Designing a minibinder against a DUF523 domain protein

The target is a DUF523 domain-containing protein from unclassified Candidatus Bathyarchaeota.

Target sequence: MIQDKRSRKIVVVAHCILNQNSRVLGIAYYPGMIKEIVDVLRKCEVGVVQMPCPELTYAGLLRGIQTKEQYDTPAFRRYCRQIASGIADQVQEYSRNGFKVLAVLGVDGSPTCGVDETSPGILIEELQSKLKERKVAVPMKGVRHKYASQDAAWLEKILA

Starting binder, 90 residues: NREEELRRMLEQFAANIARDIAFFRELVARHRSLRPEAERFLRRLERLQRRFNRAYRQGDYERAIEYYLREQRYFLSSYREVRRRIRRQQ

The two are predicted to dock like this:
């Protein structure tokens, strides 16, 4: 219909996929981006919606590693809910206009951004709830730092 | 100022340790099924706190950081497995 160069393909990503500087000190696996994932996003010509890192902005750069249970206070969950609501609004707008939101990429094992069938991270739980309210379904995957090439291959299949 | 930045970091690490100790003390008190794992982590955190604070008071900032980061890495690897076990039981 409208003729321009846009791909109409979007992927939502956790902040640390684009910026490993946000990770707890001592556990960054990359100097900046998770290059294998970002290379696929660029190759497949998708647009990126970035989820702000709730751990960085709420707990700070010098935070320690904490469990999901430690983070799961009413205040922190409310903070994640606010972020999730904004992301869900963007996803809904793209979706209702026929654009494809092809995936949400979290980070495996993260208490906030982890994607796990039984105990998703707090931000992911809130995002799942907000997307369900809006009747939008989007596949989700937790990126594994040690297996980033394998996850990139999976992602490329999804984005094709 | 490098020394001031380092002291700020070490003060935050000390606060992180104290916060974690308080959390696991409460967990031990409230959750019988999680008590053995929580007690293990609590004992390690209390040991870390003593070693960290001693090194920090002695001005051995490098050793204090080493103790802290080593325990963070241990906690990361060990607690992920405990979390998976807890989730499977629920």
């Amino acid at each position: 219909m409208i003729q321009d160069k846009r791909s109409r393909k979007i992927v939502v990503v956790a902040h640390c996929i684009l910026n490993q500087n946000s990770r707890v000190l001592g556990i960054a696996y990359y100097p900046g981006m998770i290059k294998e994932i970002v290379d696929v996003l660029r190759k497949c010509e998708v647009g990126v919606v970035q989820m702000p890192c709730p751990e960085l902005t709420y707990a700070g750069l010098l935070r320690g590693i904490q469990t999901k249970e430690q983070y799961d206070t009413p205040a922190f969950r409310r903070y994640c809910r606010q972020i999730a609501s904004g992301i869900a609004d963007q996803v809904q707008e793209y979706s209702r206009n026929g654009f494809k939101v092809l995936a949400v990429l979290g980070v495996d094992g993260s208490p906030t951004c982890g994607v796990d069938e039984t105990s998703p991270g707090i931000l992911i739980e809130e995002l799942q709830s907000k997307l369900k309210e809006r009747k939008v379904a989007v596949p989700m995957k937790g990126v594994r730092h040690k297996y980033a090439s394998q996850d990139a291959a999976w992602l490329e299949k999804i984005l094709a | 100022n490098r020394e001031e930045e380092l002291r700020r970091m070490l003060e935050q690490f000390a606060a992180n340790i104290a916060r974690d100790i308080a959390f696991f003390r409460e967990l031990v008190a409230r959750h019988r099924s999680l008590r053995p794992e929580a007690e293990r982590f609590l004992r390690r955190l209390e040991r870390l706190q003593r070693r960290f604070n001693r090194a920090y008071r002695q001005g051995d900032y490098e050793r204090a950081i080493e103790y802290y980061l080593r325990e963070q890495r241990y906690f990361l690897s060990s607690y992920r497995e405990v979390r998976r076990r807890i989730r499977r039981q629920q």

The binder lays helices 1 and 3 against a target loop and the helix after it. On helix 1, Met9 and Gln12 pack against target Leu62, and Asn16 hydrogen-bonds to that leucine's backbone. Asp20 hydrogen-bonds to target Gln70, while Phe23 rests on target Glu69 and Gln70. On helix 3, Gln72, Phe75, Leu76 and Tyr79 together cover target Ile27, Ile65 and Thr67, and Arg87 reaches target Ser119.

All structures and outcomes here are computed, not measured. Every substitution is in the binder, and each mutant is compared with the parent sequence, the best design so far.

1. Tyr79, on helix 3, packs against target Thr67. How would you characterise the effect of p.Tyr79Thr? Very unfavourable: predicted binding suffers greatly, and no reliable pose emerges. Threonine has less reach and branches close to the helix backbone, either of which may matter.

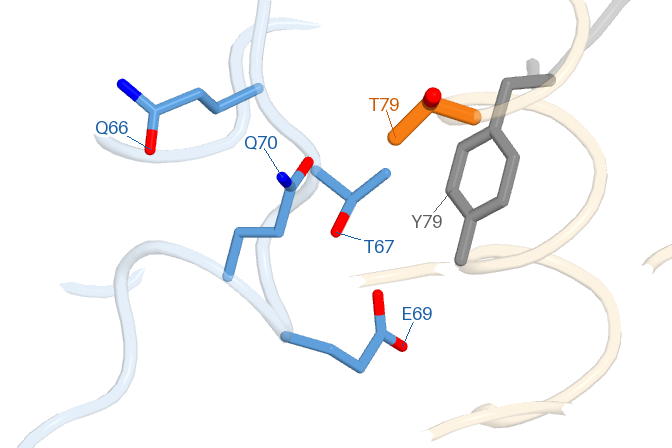
p.Tyr79Thr overlaid on the parent's pose near target Thr67 and Glu69, with the old side chain gray, the new one orange and target residues blue. Throughout, dashed lines are the polar contacts of just the one model drawn; the discussion ignores those that don't recur across predictions.

2. On helix 1, Gln12 touches target Leu62 and Asn16 bonds to its backbone. Keep or toss p.Gln12Val/p.Asn16Gln? Toss; modelled binding worsens sharply, leaving the placement uncertain. Glutamine's extra carbon could misalign the hydrogen bond, though valine may share the blame.

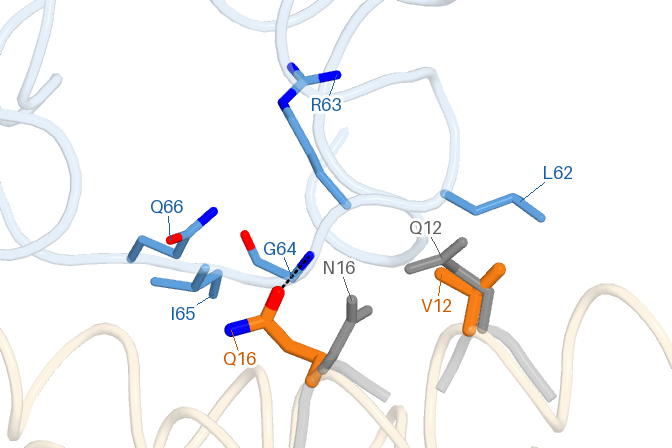
p.Gln12Val/p.Asn16Gln beside target Leu62, Arg63 and Gly64.

3. Asn16, Asp20 and Tyr79 engage target Leu62, Gln70 and Thr67, respectively. Does p.Asn16Gln/p.Asp20Ser/p.Tyr79Arg make a weaker binder? Yes, a far weaker one is predicted, with no dependable pose. Two hydrogen bonds and an aromatic contact are put at risk together, so no single cause can be assigned.

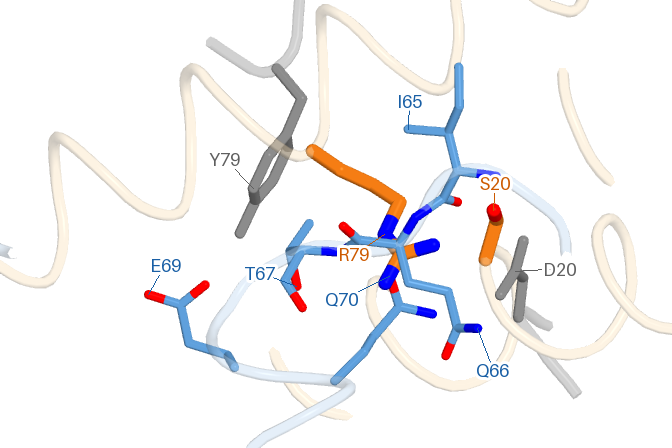
p.Asp20Ser and p.Tyr79Arg overlaid on the parent's pose near target Thr67 and Gln70.

4. Leu76, on helix 3, lies against target Ile27 and Ile65. What effect does p.Leu76Gln have? Neutral: computed binding is essentially unaltered, and the parent stays. Glutamine touches both isoleucines, suggesting that its methylenes can stand in for leucine here.

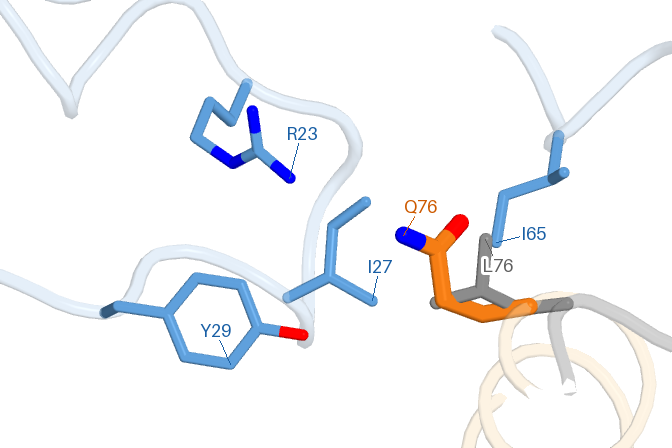
p.Leu76Gln with target Ile27 and Ile65.

5. Tyr68, on helix 3, only grazes target Arg63 and Gly64. Is p.Tyr68Arg one to keep or toss? Toss; predicted binding worsens. Arginine brushes target Gly64 and Ile65, and the pose shifts. New contacts include a bond from Gln72 to the backbone of target Leu25, but Asp20 loses target Gln70 and Phe75 loses target Ile65. The tyrosine may help seat the binder.

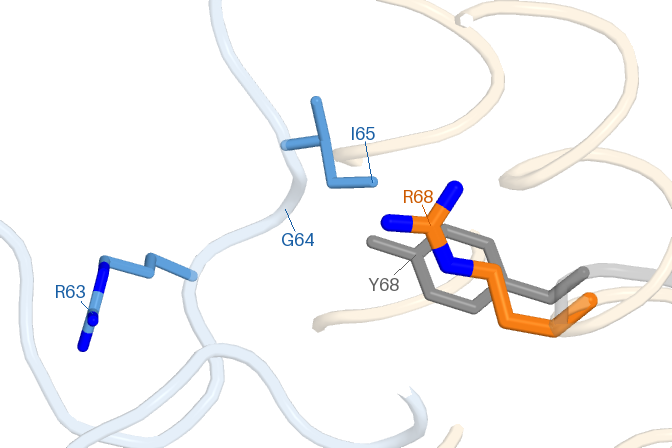
p.Tyr68Arg near target Arg63, Gly64 and Ile65.

6. Along helix 3, Leu76 meets target Ile27 and Ile65, Tyr79 target Thr67, and Arg87 target Ser119. Does p.Leu76Ile/p.Tyr79Asn/p.Arg87Leu weaken binding? No, predicted binding is about unchanged, so the parent stands. Ile76 retains target Ile65, Asn79 skims target Thr67, Leu87 finds target Glu69, and Asn16 adds target Gly64. In this company the ring at 79 is dispensable, so lost bulk alone may not explain the threonine result.

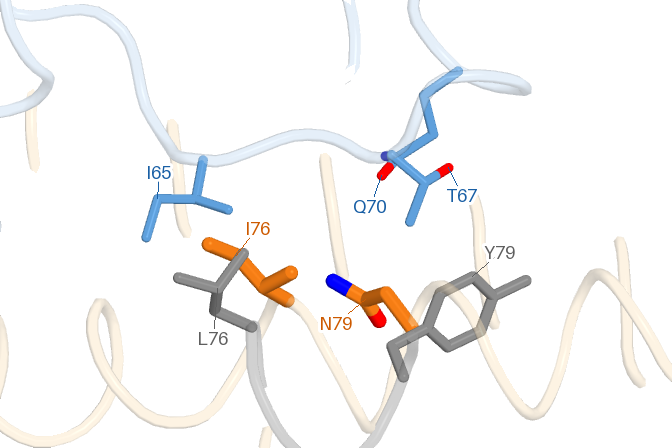
p.Leu76Ile and p.Tyr79Asn near target Ile65 and Thr67, with the old binder overlaid on the new pose.

7. Asn53, on helix 2, has no lasting contact with the target. How would you describe the effect of p.Asn53Leu? Favourable: modelled binding improves, and this mutant becomes the parent. Leucine makes no steady contact either, but suits a helix better and may stabilise the fold. Asn16 and Gln72 gain target Gly64 and Arg30 forms a salt bridge with target Glu69, while Asp20 releases target Gln70 and Phe75 releases target Ile65.

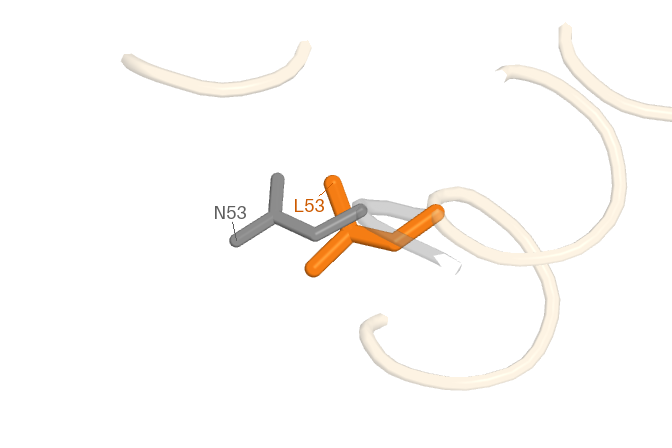
p.Asn53Leu, with no target residue near enough to draw.

8. On helix 1, Arg19 leans on target Gln66, and Phe23 spans target Thr67, Glu69 and Gln70; Tyr68 skirts target residues 62 to 64. Keep or toss p.Arg19Gln/p.Phe23Ile/p.Tyr68Leu? Toss; expected binding falls steeply, without a credible pose. Isoleucine may cover less than the flat ring at 23, but the other substitutions could contribute.

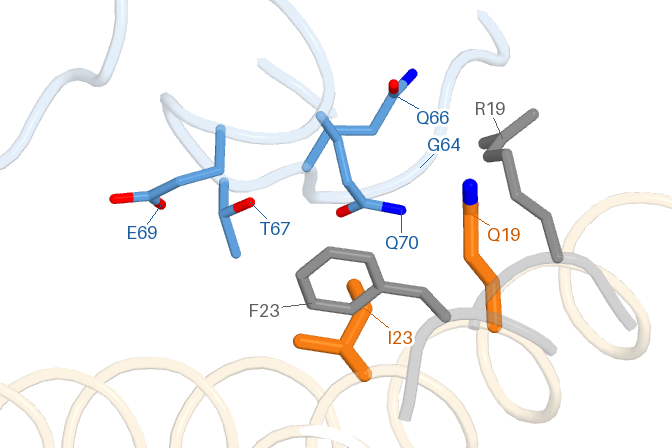
p.Arg19Gln and p.Phe23Ile near target Gln66, Thr67, Glu69 and Gln70.

9. Arg19 and Phe23 hold those same contacts, while Leu69, on helix 3, brushes target Leu25 and Gly26. Is p.Arg19His/p.Phe23Leu/p.Leu69Phe a weaker binder? Yes, much weaker in the prediction, and its position is unresolved. Both mutants lacking Arg19 and Phe23 fare badly, which implicates the pair without isolating either.

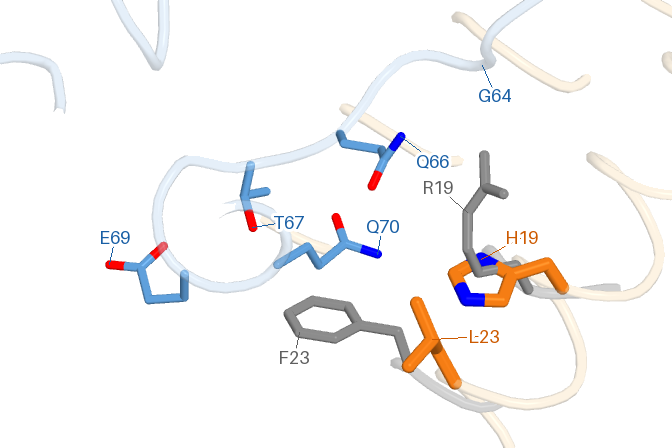
p.Arg19His and p.Phe23Leu near target Gln66, Thr67, Glu69 and Gln70.

10. Met9, on helix 1, rests on target Leu62, and Leu69 lies at the edge of target Leu25 and Gly26. What does p.Met9His/p.Leu69Ile do to binding? Its effect is unfavourable: predicted binding suffers. His9 keeps target Leu62, joined by Phe13, and Ile69 packs more fully on its two neighbours. However, Phe23 loses target Glu69 and Phe75 loses target Thr67. Closer packing at one end may cost contact at the other.

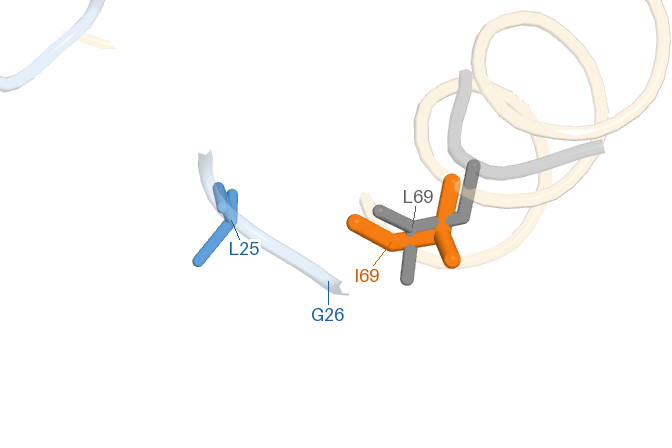
p.Leu69Ile with target Leu25 and Gly26.

11. Arg73, on helix 3, makes no steady target contact. Keep or toss p.Arg73Phe? Either; computed binding is largely unaffected, and the parent is retained. The ring reaches target Ile27 and Tyr79 hydrogen-bonds to target Glu69, but these additions apparently count for little.

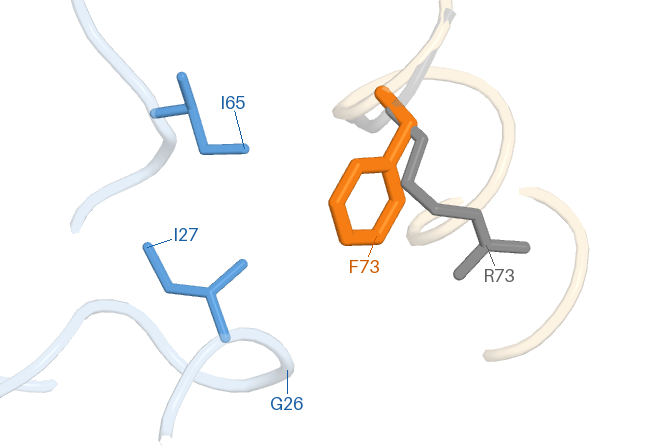
p.Arg73Phe near target Gly26, Ile27 and Ile65.

12. Asn16 bonds to the backbone of target Leu62 and touches target Gly64, Arg30 pairs with target Glu69, and Phe75 covers target Thr67. Does p.Asn16His/p.Arg30Lys/p.Phe75Asp weaken the binder? Yes, severely by prediction, and no convincing pose remains. Histidine may fit the loop poorly, and aspartate puts charge where a ring packed, but their effects cannot be separated from lysine's.

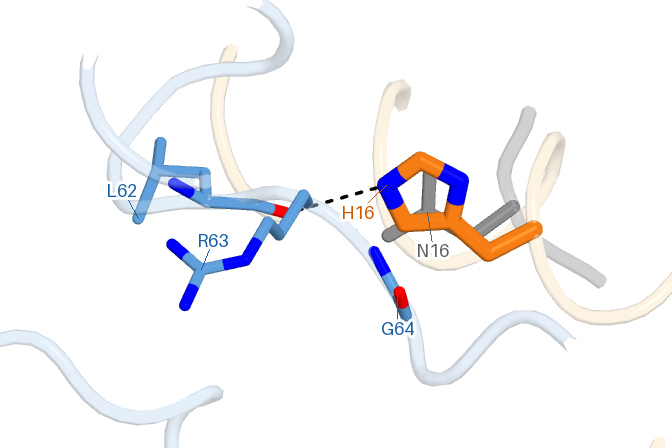
p.Asn16His beside target Leu62, Arg63 and Gly64.

13. Arg44, on helix 2, has no regular partner on the target. How would you characterise p.Arg44Glu? Neutral: modelled binding hardly changes, and the parent stays. Glutamate also remains off the interface, probably why the charge reversal is tolerated. Tyr79 again bonds to target Glu69.

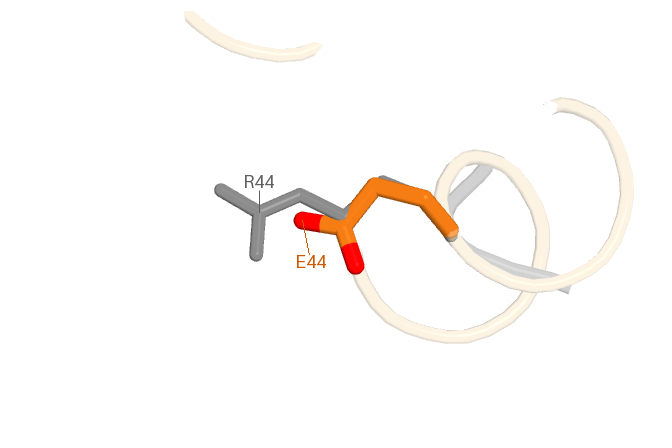
p.Arg44Glu, with no target residue in range.

14. Asp20 now just brushes target Ile65, while Val28 on helix 1 and Glu71 on helix 3 lack steady target contacts. Keep or toss p.Asp20Asn/p.Val28Ala/p.Glu71Ala? Keep; predicted binding improves, giving a new parent. Asn20 hydrogen-bonds to the backbone of target Ile65, plausibly helped by an amide that can donate as well as accept. Phe75 regains target Ile65, Arg19 makes a backbone hydrogen bond with target Gln70, and Tyr79 bonds to target Glu69. Phe23 and Arg30 lose that glutamate, and Gln72 loses target Gly64. The alanines stay off the interface but may share the credit by favouring helices.

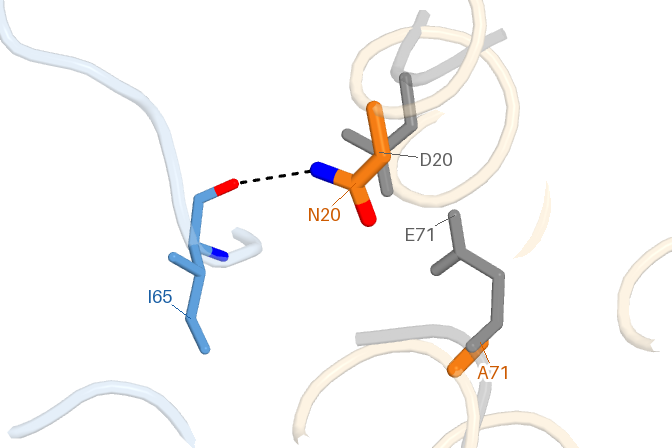
p.Asp20Asn and p.Glu71Ala, shown with target Ile65.

15. Leu34 and Asp60 sit in binder loops, neither steadily touching the target. Does p.Leu34Val/p.Asp60Arg give a weaker binder? No, a stronger one is predicted, and it becomes the parent. Neither new residue holds the target, so the benefit is presumably indirect. Asn20 adds a bond to target Gln70, and Phe23 and Arg30 recover target Glu69, while the bonds just gained by Arg19 and Tyr79 disappear.

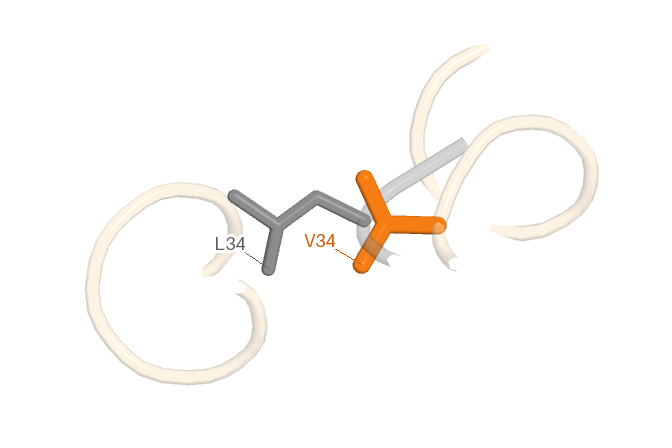
p.Leu34Val, with no target residue close by.

16. Asn1 at the binder's tip and Phe41 on helix 2 have no sustained target contact. What is the effect of p.Asn1Ser/p.Phe41Ala? Unfavourable: computed binding suffers. Both remain off the interface, yet Arg30 loses its salt bridge to target Glu69, and Tyr79 bonds there instead. Removing the large ring may loosen the helical bundle, though that substitution is not tested alone.

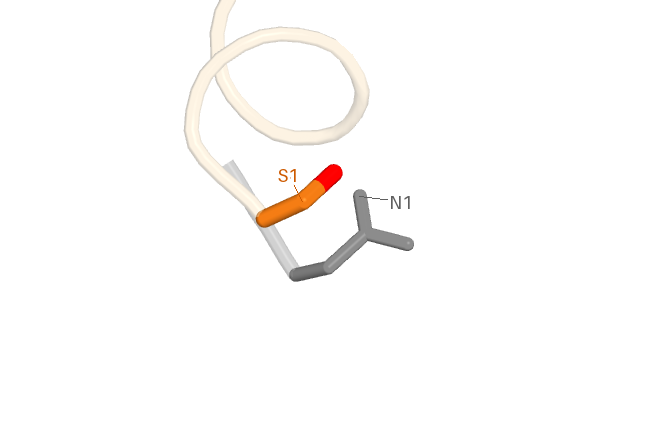
p.Asn1Ser, with no target residue near enough to show.

17. Arg83, on helix 3, forms a salt bridge with target Glu69. Keep or toss p.Arg83Lys? Either; expected binding is about the same, and the parent stays. Lysine only grazes the glutamate, suggesting that this bridge is dispensable.

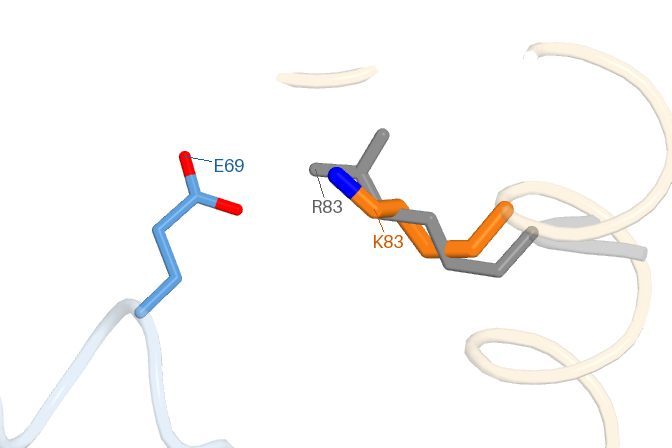
p.Arg83Lys beside target Glu69.

The best design is mutant 15, carrying p.Asp20Asn/p.Val28Ala/p.Leu34Val/p.Asn53Leu/p.Asp60Arg/p.Glu71Ala. It has a confidently modelled interface and is predicted to bind far better than the start.

Final sequence: NREEELRRMLEQFAANIARNIAFFRELAARHRSVRPEAERFLRRLERLQRRFLRAYRQGRYERAIEYYLRAQRYFLSSYREVRRRIRRQQ

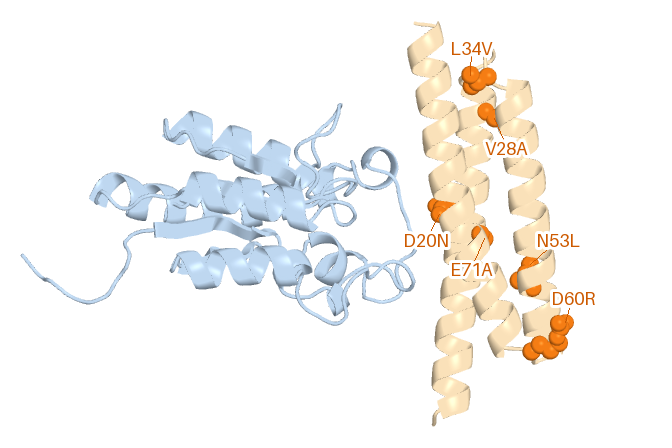
The final complex, with the target pale blue, the binder pale orange and side chains that differ from the start as orange spheres.

The predictions favour a binder that grips the target from Leu62 to Gln70, using short amides to bond to the loop's backbone: Asn16 for target Leu62, and Asn20 for target Ile65 and the nearby Gln70. Gln72 also bonds to the backbone of target Ile65. Around them, Met9 and Gln12 cover target Leu62, Phe13 meets target Leu25, and Arg19 lies on target Gln66. The rings of Phe23, Phe75 and Tyr79, with Leu76, pack over target Ile65, Thr67, Glu69 and Gln70, while Arg30 and Arg83 supply positive charge for target Glu69.

Binder positions 44, 73, 76 and 83 tolerate the alternatives tried. The predictions disfavour threonine at 79 and arginine at 68, and, on evidence from combined substitutions only, replacing Asn16, Arg19, Phe23, Phe41 or Phe75. They also favour attention to the binder's own fold, since five of the six retained substitutions make no steady contact with the target.